Biochemist: The target is a bacterial tautomerase family protein: MPLVRISLRRGKSAQHIAAIRNSVYRAMVEAFNVPQNDRFILVHQHDTEEFDYDPNYLDVPRTDDLVIIQIACNNTRTIEQKKAFYQRTAELLSKEPGLRPQDVFINLLETGKENWSFGNGVAQYA

The starting antibody Fv is: VH: QVQLQQSGPELVRPGASVKMSCKASGYTFTSGYMHWVKQRPGQALEWIGMIYPRRGSITLNQKFRGKATLNVDKSSNTAYMQLSSLTSEDSAVYYCAREDGAYTYWGQGTTLTVSS VL: DIQMTQSPASLSASVGETVTITCRASENILFLVTWYQQKQGKSPQLLVYNANRLKEGVPSRFSGSGSGTQFSLKINSLQPEDFGGYFCQHDLKLPYTFGGGTKLEVK

Backbone model:
Amino acid sequence: MPLVRISLRRGKSAQHIAAIRNSVYRAMVEAFNVPQNDRFILVHQHDTEEFDYDPNYLDVPRTDDLVIIQIACNNTRTIEQKKAFYQRTAELLSKEPGLRPQDVFINLLETGKENWSFGNGVAQYA
Amino acid sequence: QVQLQQSGPELVRPGASVKMSCKASGYTFTSGYMHWVKQRPGQALEWIGMIYPRRGSITLNQKFRGKATLNVDKSSNTAYMQLSSLTSEDSAVYYCAREDGAYTYWGQGTTLTVSS
Amino acid sequence: DIQMTQSPASLSASVGETVTITCRASENILFLVTWYQQKQGKSPQLLVYNANRLKEGVPSRFSGSGSGTQFSLKINSLQPEDFGGYFCQHDLKLPYTFGGGTKLEVK
Repeated sequence: MPLVRISLRRGKSAQHIAAIRNSVYRAMVEAFNVPQNDRFILVHQHDTEEFDYDPNYLDVPRTDDLVIIQIACNNTRTIEQKKAFYQRTAELLSKEPGLRPQDVFINLLETGKENWSFGNGVAQYA
Repeated sequence: QVQLQQSGPELVRPGASVKMSCKASGYTFTSGYMHWVKQRPGQALEWIGMIYPRRGSITLNQKFRGKATLNVDKSSNTAYMQLSSLTSEDSAVYYCAREDGAYTYWGQGTTLTVSS
Repeated sequence: DIQMTQSPASLSASVGETVTITCRASENILFLVTWYQQKQGKSPQLLVYNANRLKEGVPSRFSGSGSGTQFSLKINSLQPEDFGGYFCQHDLKLPYTFGGGTKLEVK
């Protein structure tokens, strides 16, 4: 179960935003074996003053087209699966919507099954 | 259409400085990086550095720290590179190049000849 | 710094032939390679980015391939305008570095 938060600058088209959501989901299906009925993706658009980033951290040059992708997920994936996910996400986003790979920023937030409540105040995984 | 018009050829003496320009048109000047690249015959191209005009951030190749200084003038859509303490090793063609999304566009080059 | 080793340094071919130019990266650069054409006395022109993506307007006889550390630029059915210089660049991290170039000459 991944919960995805995608942050970017305001001003992109609905098609651009949809391409980002679809590419990220496809990468999760391929690299993390996410099932078809497990899709929770929020997009957060920010005005200029609410989107501060380092343009060259770790020698990766970034532009205002930067997309930051945070994924909360259970701690069930190997290092190899995570590396495959990072690479595949950058590849897919570079095709649709055509992002520079340097503008694809990913952070995984791993947690345990007891840390989810999907409704009704129930811990469905615990 | 993206155009990068570079300043004309320079003939200078060793020890001098030179400032060359790269005037941009056909796109939003502040929306991408401007790069500078050195080309000598018989050698691989060398990336000198880049500047992001919107934020004013500069990154230089360590080989060119103390040699190259990068600036922009946003009001004229022009990037500048100054080379200091010139030697014969600085004789080359210098390109500006601009990223526009995944594409890279190049200026026509500025030839620098350092001769005693 | 990542080293890009390009081969061959020069290549003679006839119009209508197919040629392949290769680049090897000193470390894994994933798919992050760019190919340029540079004709004598002219500025570089983008051909291929992200290993296998053609710039709009580049003829389909050009193709890029590879991943990891081994990359190729292939030119099918050479035309007279294809003779000139070619070089690769990695885009993984700064500083960017370039292959030594390939001079493609008419036989």

Structural biologist: Every structure and binding outcome here comes from computation rather than measurement.

Biochemist: Numbering sequentially along the heavy (HC) and light (LC) chains, assume LC L94H is introduced. Is binding predicted to drop?

Structural biologist: Yes, sharply. LC Leu94 lies against target Asp59 and Pro61, with a backbone hydrogen bond to Asp59. Histidine still bonds to Asp59 but loses Pro61, whose nonpolar ring probably suits leucine better.

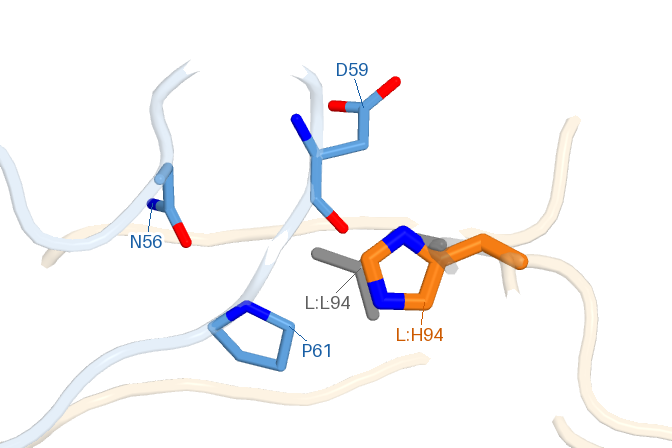
LC L94H, with the old side chain gray, the new one orange and target Asn56, Asp59 and Pro61 blue. Dashes in these pictures mark polar contacts in a single prediction; the text follows the consensus of the predictions, so the two can differ.

Biochemist: Is LC F31G/Y96F expected to bind less well?

Structural biologist: Yes, much weaker binding is predicted. LC Phe31, in CDR-L1, covers target Gln87, Ala90, Glu91 and Pro101; glycine holds none of them. LC position 96 only grazes the target either way, and LC Leu94 loses its backbone bond. I suspect the missing ring, though the replacements aren't separated.

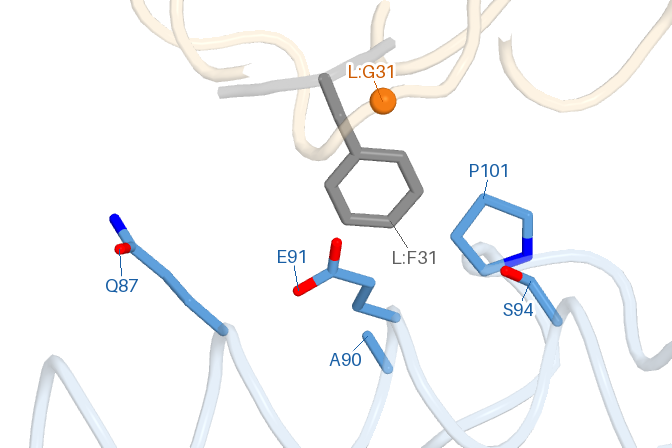
LC F31G beside target Gln87, Ala90, Glu91 and Pro101.

Biochemist: Is HC G101Q predicted to make the binder stick better?

Structural biologist: No, predicted binding stays roughly level. This CDR-H3 glycine skims target Arg100, and glutamine adds only a glancing contact with target Gly98. Glycine stays.

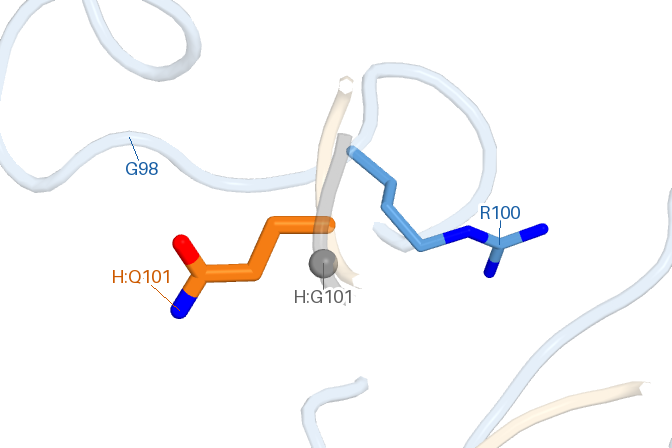
HC G101Q near target Gly98 and Arg100.

Biochemist: Would HC G101A with LC L32F/R53L be expected to bind better or worse?

Structural biologist: Worse, by prediction. LC Leu53 gives up arginine's packing against target Lys95, while LC Phe32 still meets target Pro101 and HC Ala101 hardly engages. LC Asn50 gains a hydrogen bond, but CDR-L3 loses backbone bonds to target Asp59 and Gln102. No single replacement can be blamed.

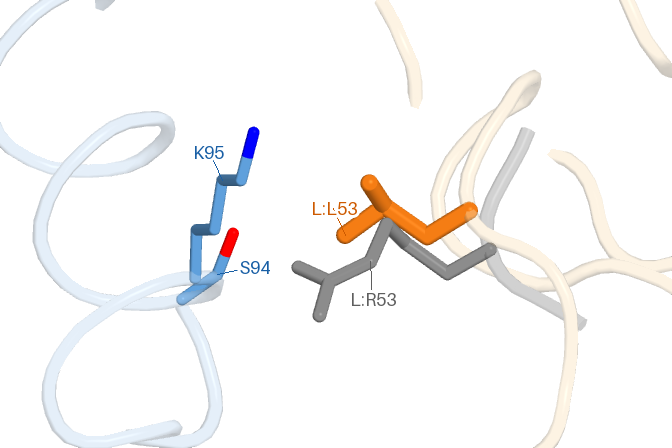
LC R53L with target Ser94 and Lys95.

Biochemist: True or false: HC A102L weakens computed binding.

Structural biologist: False, it's predicted to strengthen it. Alanine makes no stable contact from CDR-H3, whereas leucine reaches target Gly98, plausibly filling space beside a residue with no side chain. HC Arg55 also gains a hydrogen bond to target Tyr53. This becomes the best design so far.

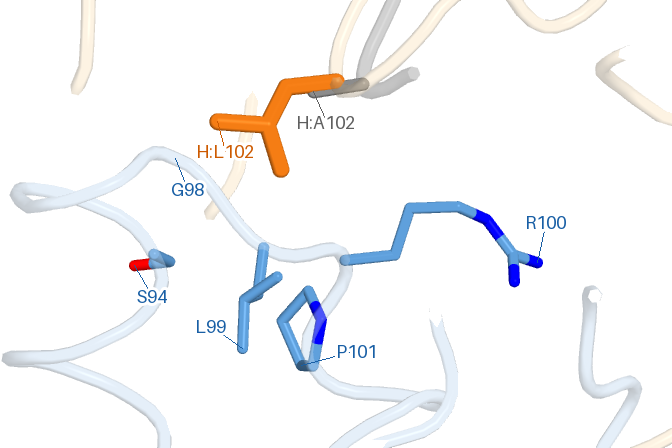
HC A102L among target Ser94, Gly98, Leu99, Arg100 and Pro101.

Biochemist: Assume LC D91T/K93R is added. Is binding predicted to drop?

Structural biologist: No, it's predicted to rise, and both replacements carry forward. LC Arg93 rests against target Asp59 as lysine does, while LC Thr91 loses a backbone hydrogen bond to target Gln102. These contacts don't explain the gain.

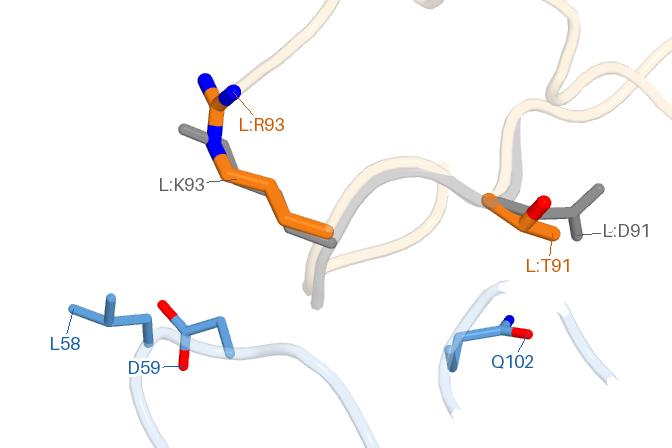
LC D91T/K93R with target Leu58, Asp59 and Gln102.

Biochemist: Would one expect HC R55F with LC F31A/L92I to bind less well than the best design so far?

Structural biologist: Yes, far weaker binding is predicted. HC Phe55 lies against target Tyr53 and Pro55 but lacks arginine's salt bridge to target Asp52 and hydrogen bond to the Tyr53 backbone. LC Ala31 loses phenylalanine's packing, and LC position 92 remains marginal. Either loss could matter.

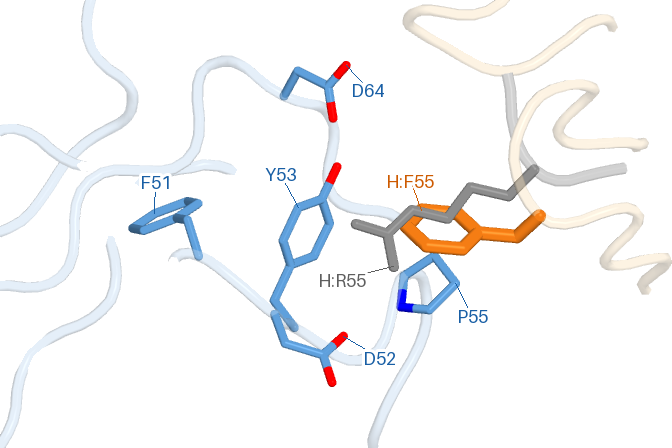
HC R55F beside target Asp52, Tyr53, Pro55 and Asp64.

Biochemist: In your view, does LC L32F/L94F improve modelled binding?

Structural biologist: No, it's predicted to be far worse. These leucines meet target Pro101 and Pro61, respectively. Larger rings might crowd the interface, but this variant can't be placed reliably on the target, so its contacts are unknown.

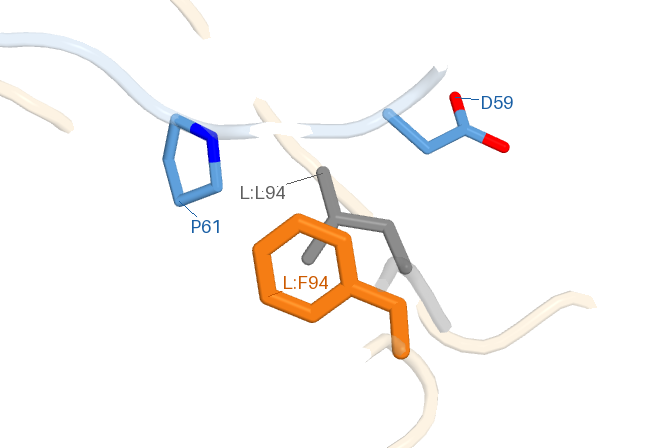
LC L94F with target Asp59 and Pro61.

Biochemist: Is LC F31N expected to bind better or worse?

Structural biologist: Much worse in the predictions. Asparagine keeps none of the ring's contacts with the target helix or Pro101. This isolates LC position 31 and suggests that a small polar side chain can't cover that surface.

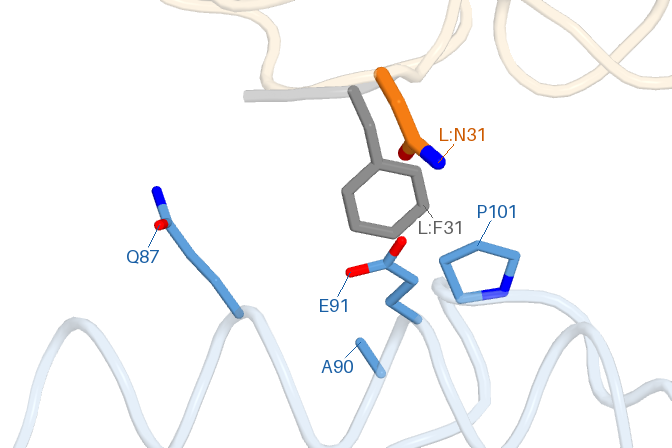
LC F31N near target Gln87, Ala90, Glu91 and Pro101.

Biochemist: True or false: LC F31I is predicted to make a weaker binder.

Structural biologist: True, and the computed loss is large. Isoleucine is hydrophobic, yet it also fails to hold the patch that phenylalanine covers. The ring's reach and flat face seem to count for more than greasiness alone.

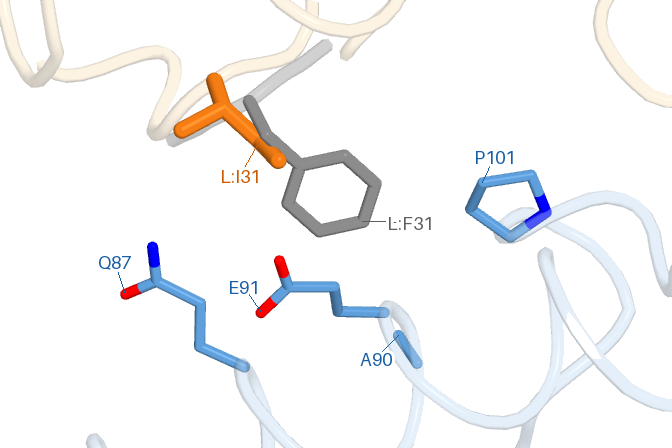
LC F31I beside target Gln87, Ala90, Glu91 and Pro101.

Biochemist: Suppose HC Y52W and LC L30E come together. Does predicted binding fall?

Structural biologist: Yes, steeply. HC Trp52 still contacts target Thr63 but loses tyrosine's hydrogen bond to the target Asp64 backbone. HC Tyr33 and Arg55 also lose bonds to the target backbone. LC Glu30 trades packing against target Gln87 for a salt bridge to target Lys83, and LC Arg53 gains one to target Glu91. The new charge pairs apparently don't compensate.

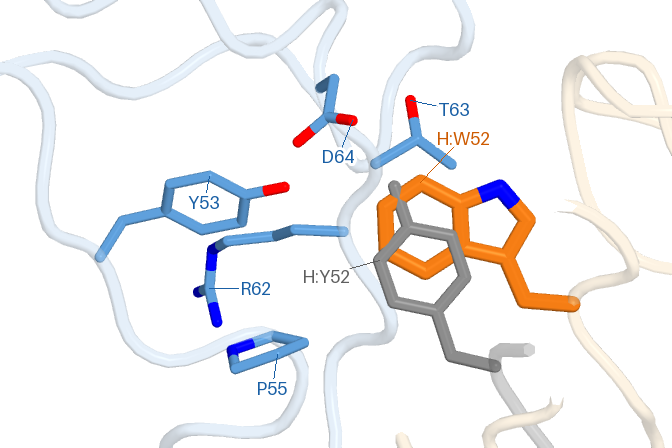
HC Y52W among target Tyr53, Pro55, Arg62, Thr63 and Asp64.

Biochemist: Is HC Y52L with LC L30F/L94I expected to bind less well?

Structural biologist: Yes, weaker binding is predicted. HC Leu52 loses the bond to target Asp64 and only brushes Thr63, while LC Phe30 scarcely meets target Gln87. LC Ile94 preserves leucine's contacts, so the other replacements look likelier causes.

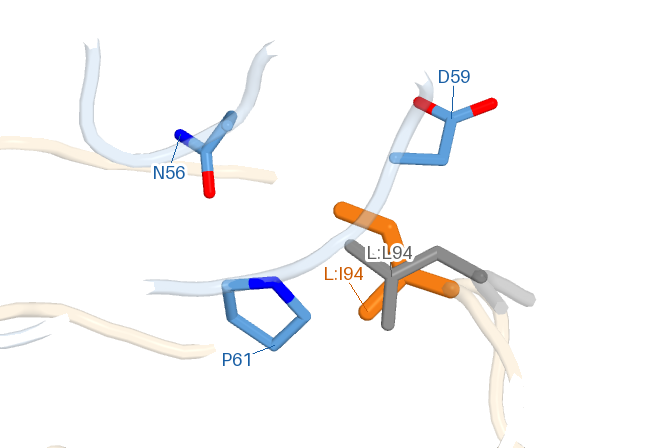
LC L94I with target Asn56, Asp59 and Pro61.

Biochemist: Is HC Y33L/R54K/G56D expected to help the binder stick?

Structural biologist: Yes, predicted binding improves, making this the best design so far. HC Leu33 keeps contact with target Thr63 but sheds tyrosine's hydrogen bonds. HC Lys54 retains the salt bridge to target Asp64 and packs there too, though near the like charge of target Arg9. HC Asp56 has no lasting contact. Elsewhere, HC Ser57 meets target Pro55, and LC Thr91 gains a backbone bond to target Gln102. These mixed changes don't clearly explain the improvement.

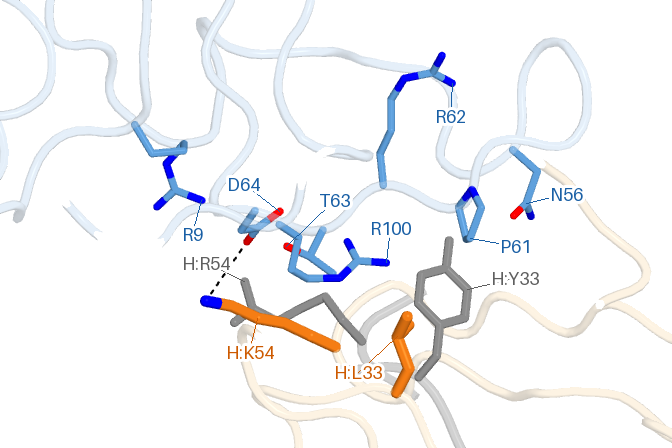
HC Y33L/R54K near target Arg9, Pro61, Arg62, Thr63 and Asp64.

Biochemist: Would LC Y96R be expected to bind better or worse than that design?

Structural biologist: Neither; the prediction is about the same. LC Tyr96 now hydrogen-bonds to target Gln102. Arginine loses that bond and sits near positively charged target Arg100, at little apparent cost. It isn't kept.

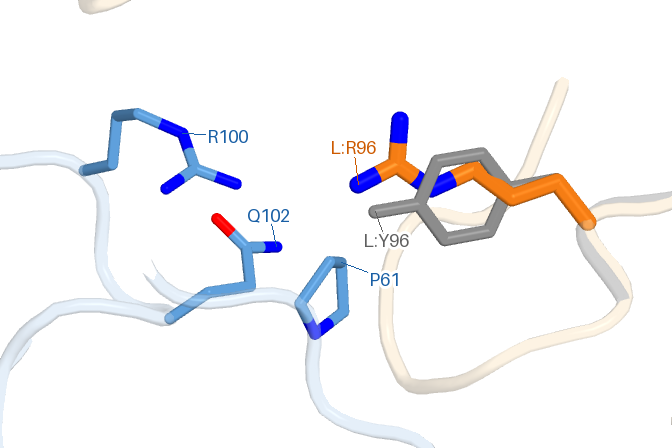
LC Y96R with target Pro61, Arg100 and Gln102.

Biochemist: True or false: LC Y96W weakens predicted binding.

Structural biologist: False; computed binding barely shifts. Tryptophan makes no persistent contact, again suggesting that the bond to target Gln102 is dispensable. Tyrosine stays.

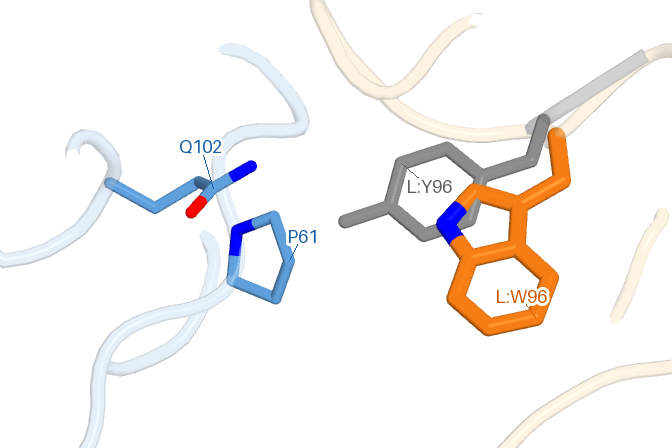
LC Y96W near target Pro61 and Gln102.

Biochemist: Which design is best overall?

Structural biologist: The one with HC Y33L/R54K/G56D/A102L and LC D91T/K93R. Its interface is confidently modelled, and it's predicted to bind far better than the start: VH: QVQLQQSGPELVRPGASVKMSCKASGYTFTSGLMHWVKQRPGQALEWIGMIYPKRDSITLNQKFRGKATLNVDKSSNTAYMQLSSLTSEDSAVYYCAREDGLYTYWGQGTTLTVSS VL: DIQMTQSPASLSASVGETVTITCRASENILFLVTWYQQKQGKSPQLLVYNANRLKEGVPSRFSGSGSGTQFSLKINSLQPEDFGGYFCQHTLRLPYTFGGGTKLEVK

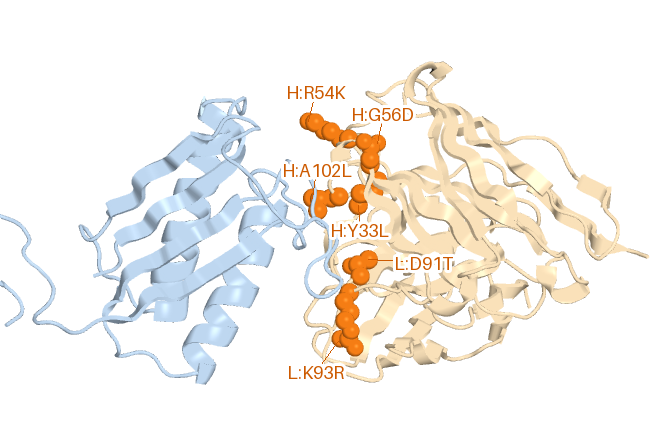
The final complex, with the target pale blue, the binder pale orange and side chains that differ from the start as orange spheres.

Biochemist: What does this target want from a binder?

Structural biologist: The predictions favor well-fitted nonpolar side chains: LC Phe31 across the target helix and Pro101, LC Leu94 against target Pro61, and HC Leu102 reaching target Gly98. Single replacements support each.

Less directly, they favor HC Tyr52 bonding to the target Asp64 backbone, and positive side chains at HC positions 54 and 55, both of which end up paired with that aspartate. LC D91T/K93R and HC Y33L/R54K/G56D are supported only as sets, while LC position 96 tolerates arginine or tryptophan.

They argue against small or aliphatic residues at LC position 31, histidine and possibly other rings at LC position 94, and trading existing packing and backbone hydrogen bonds for new salt bridges.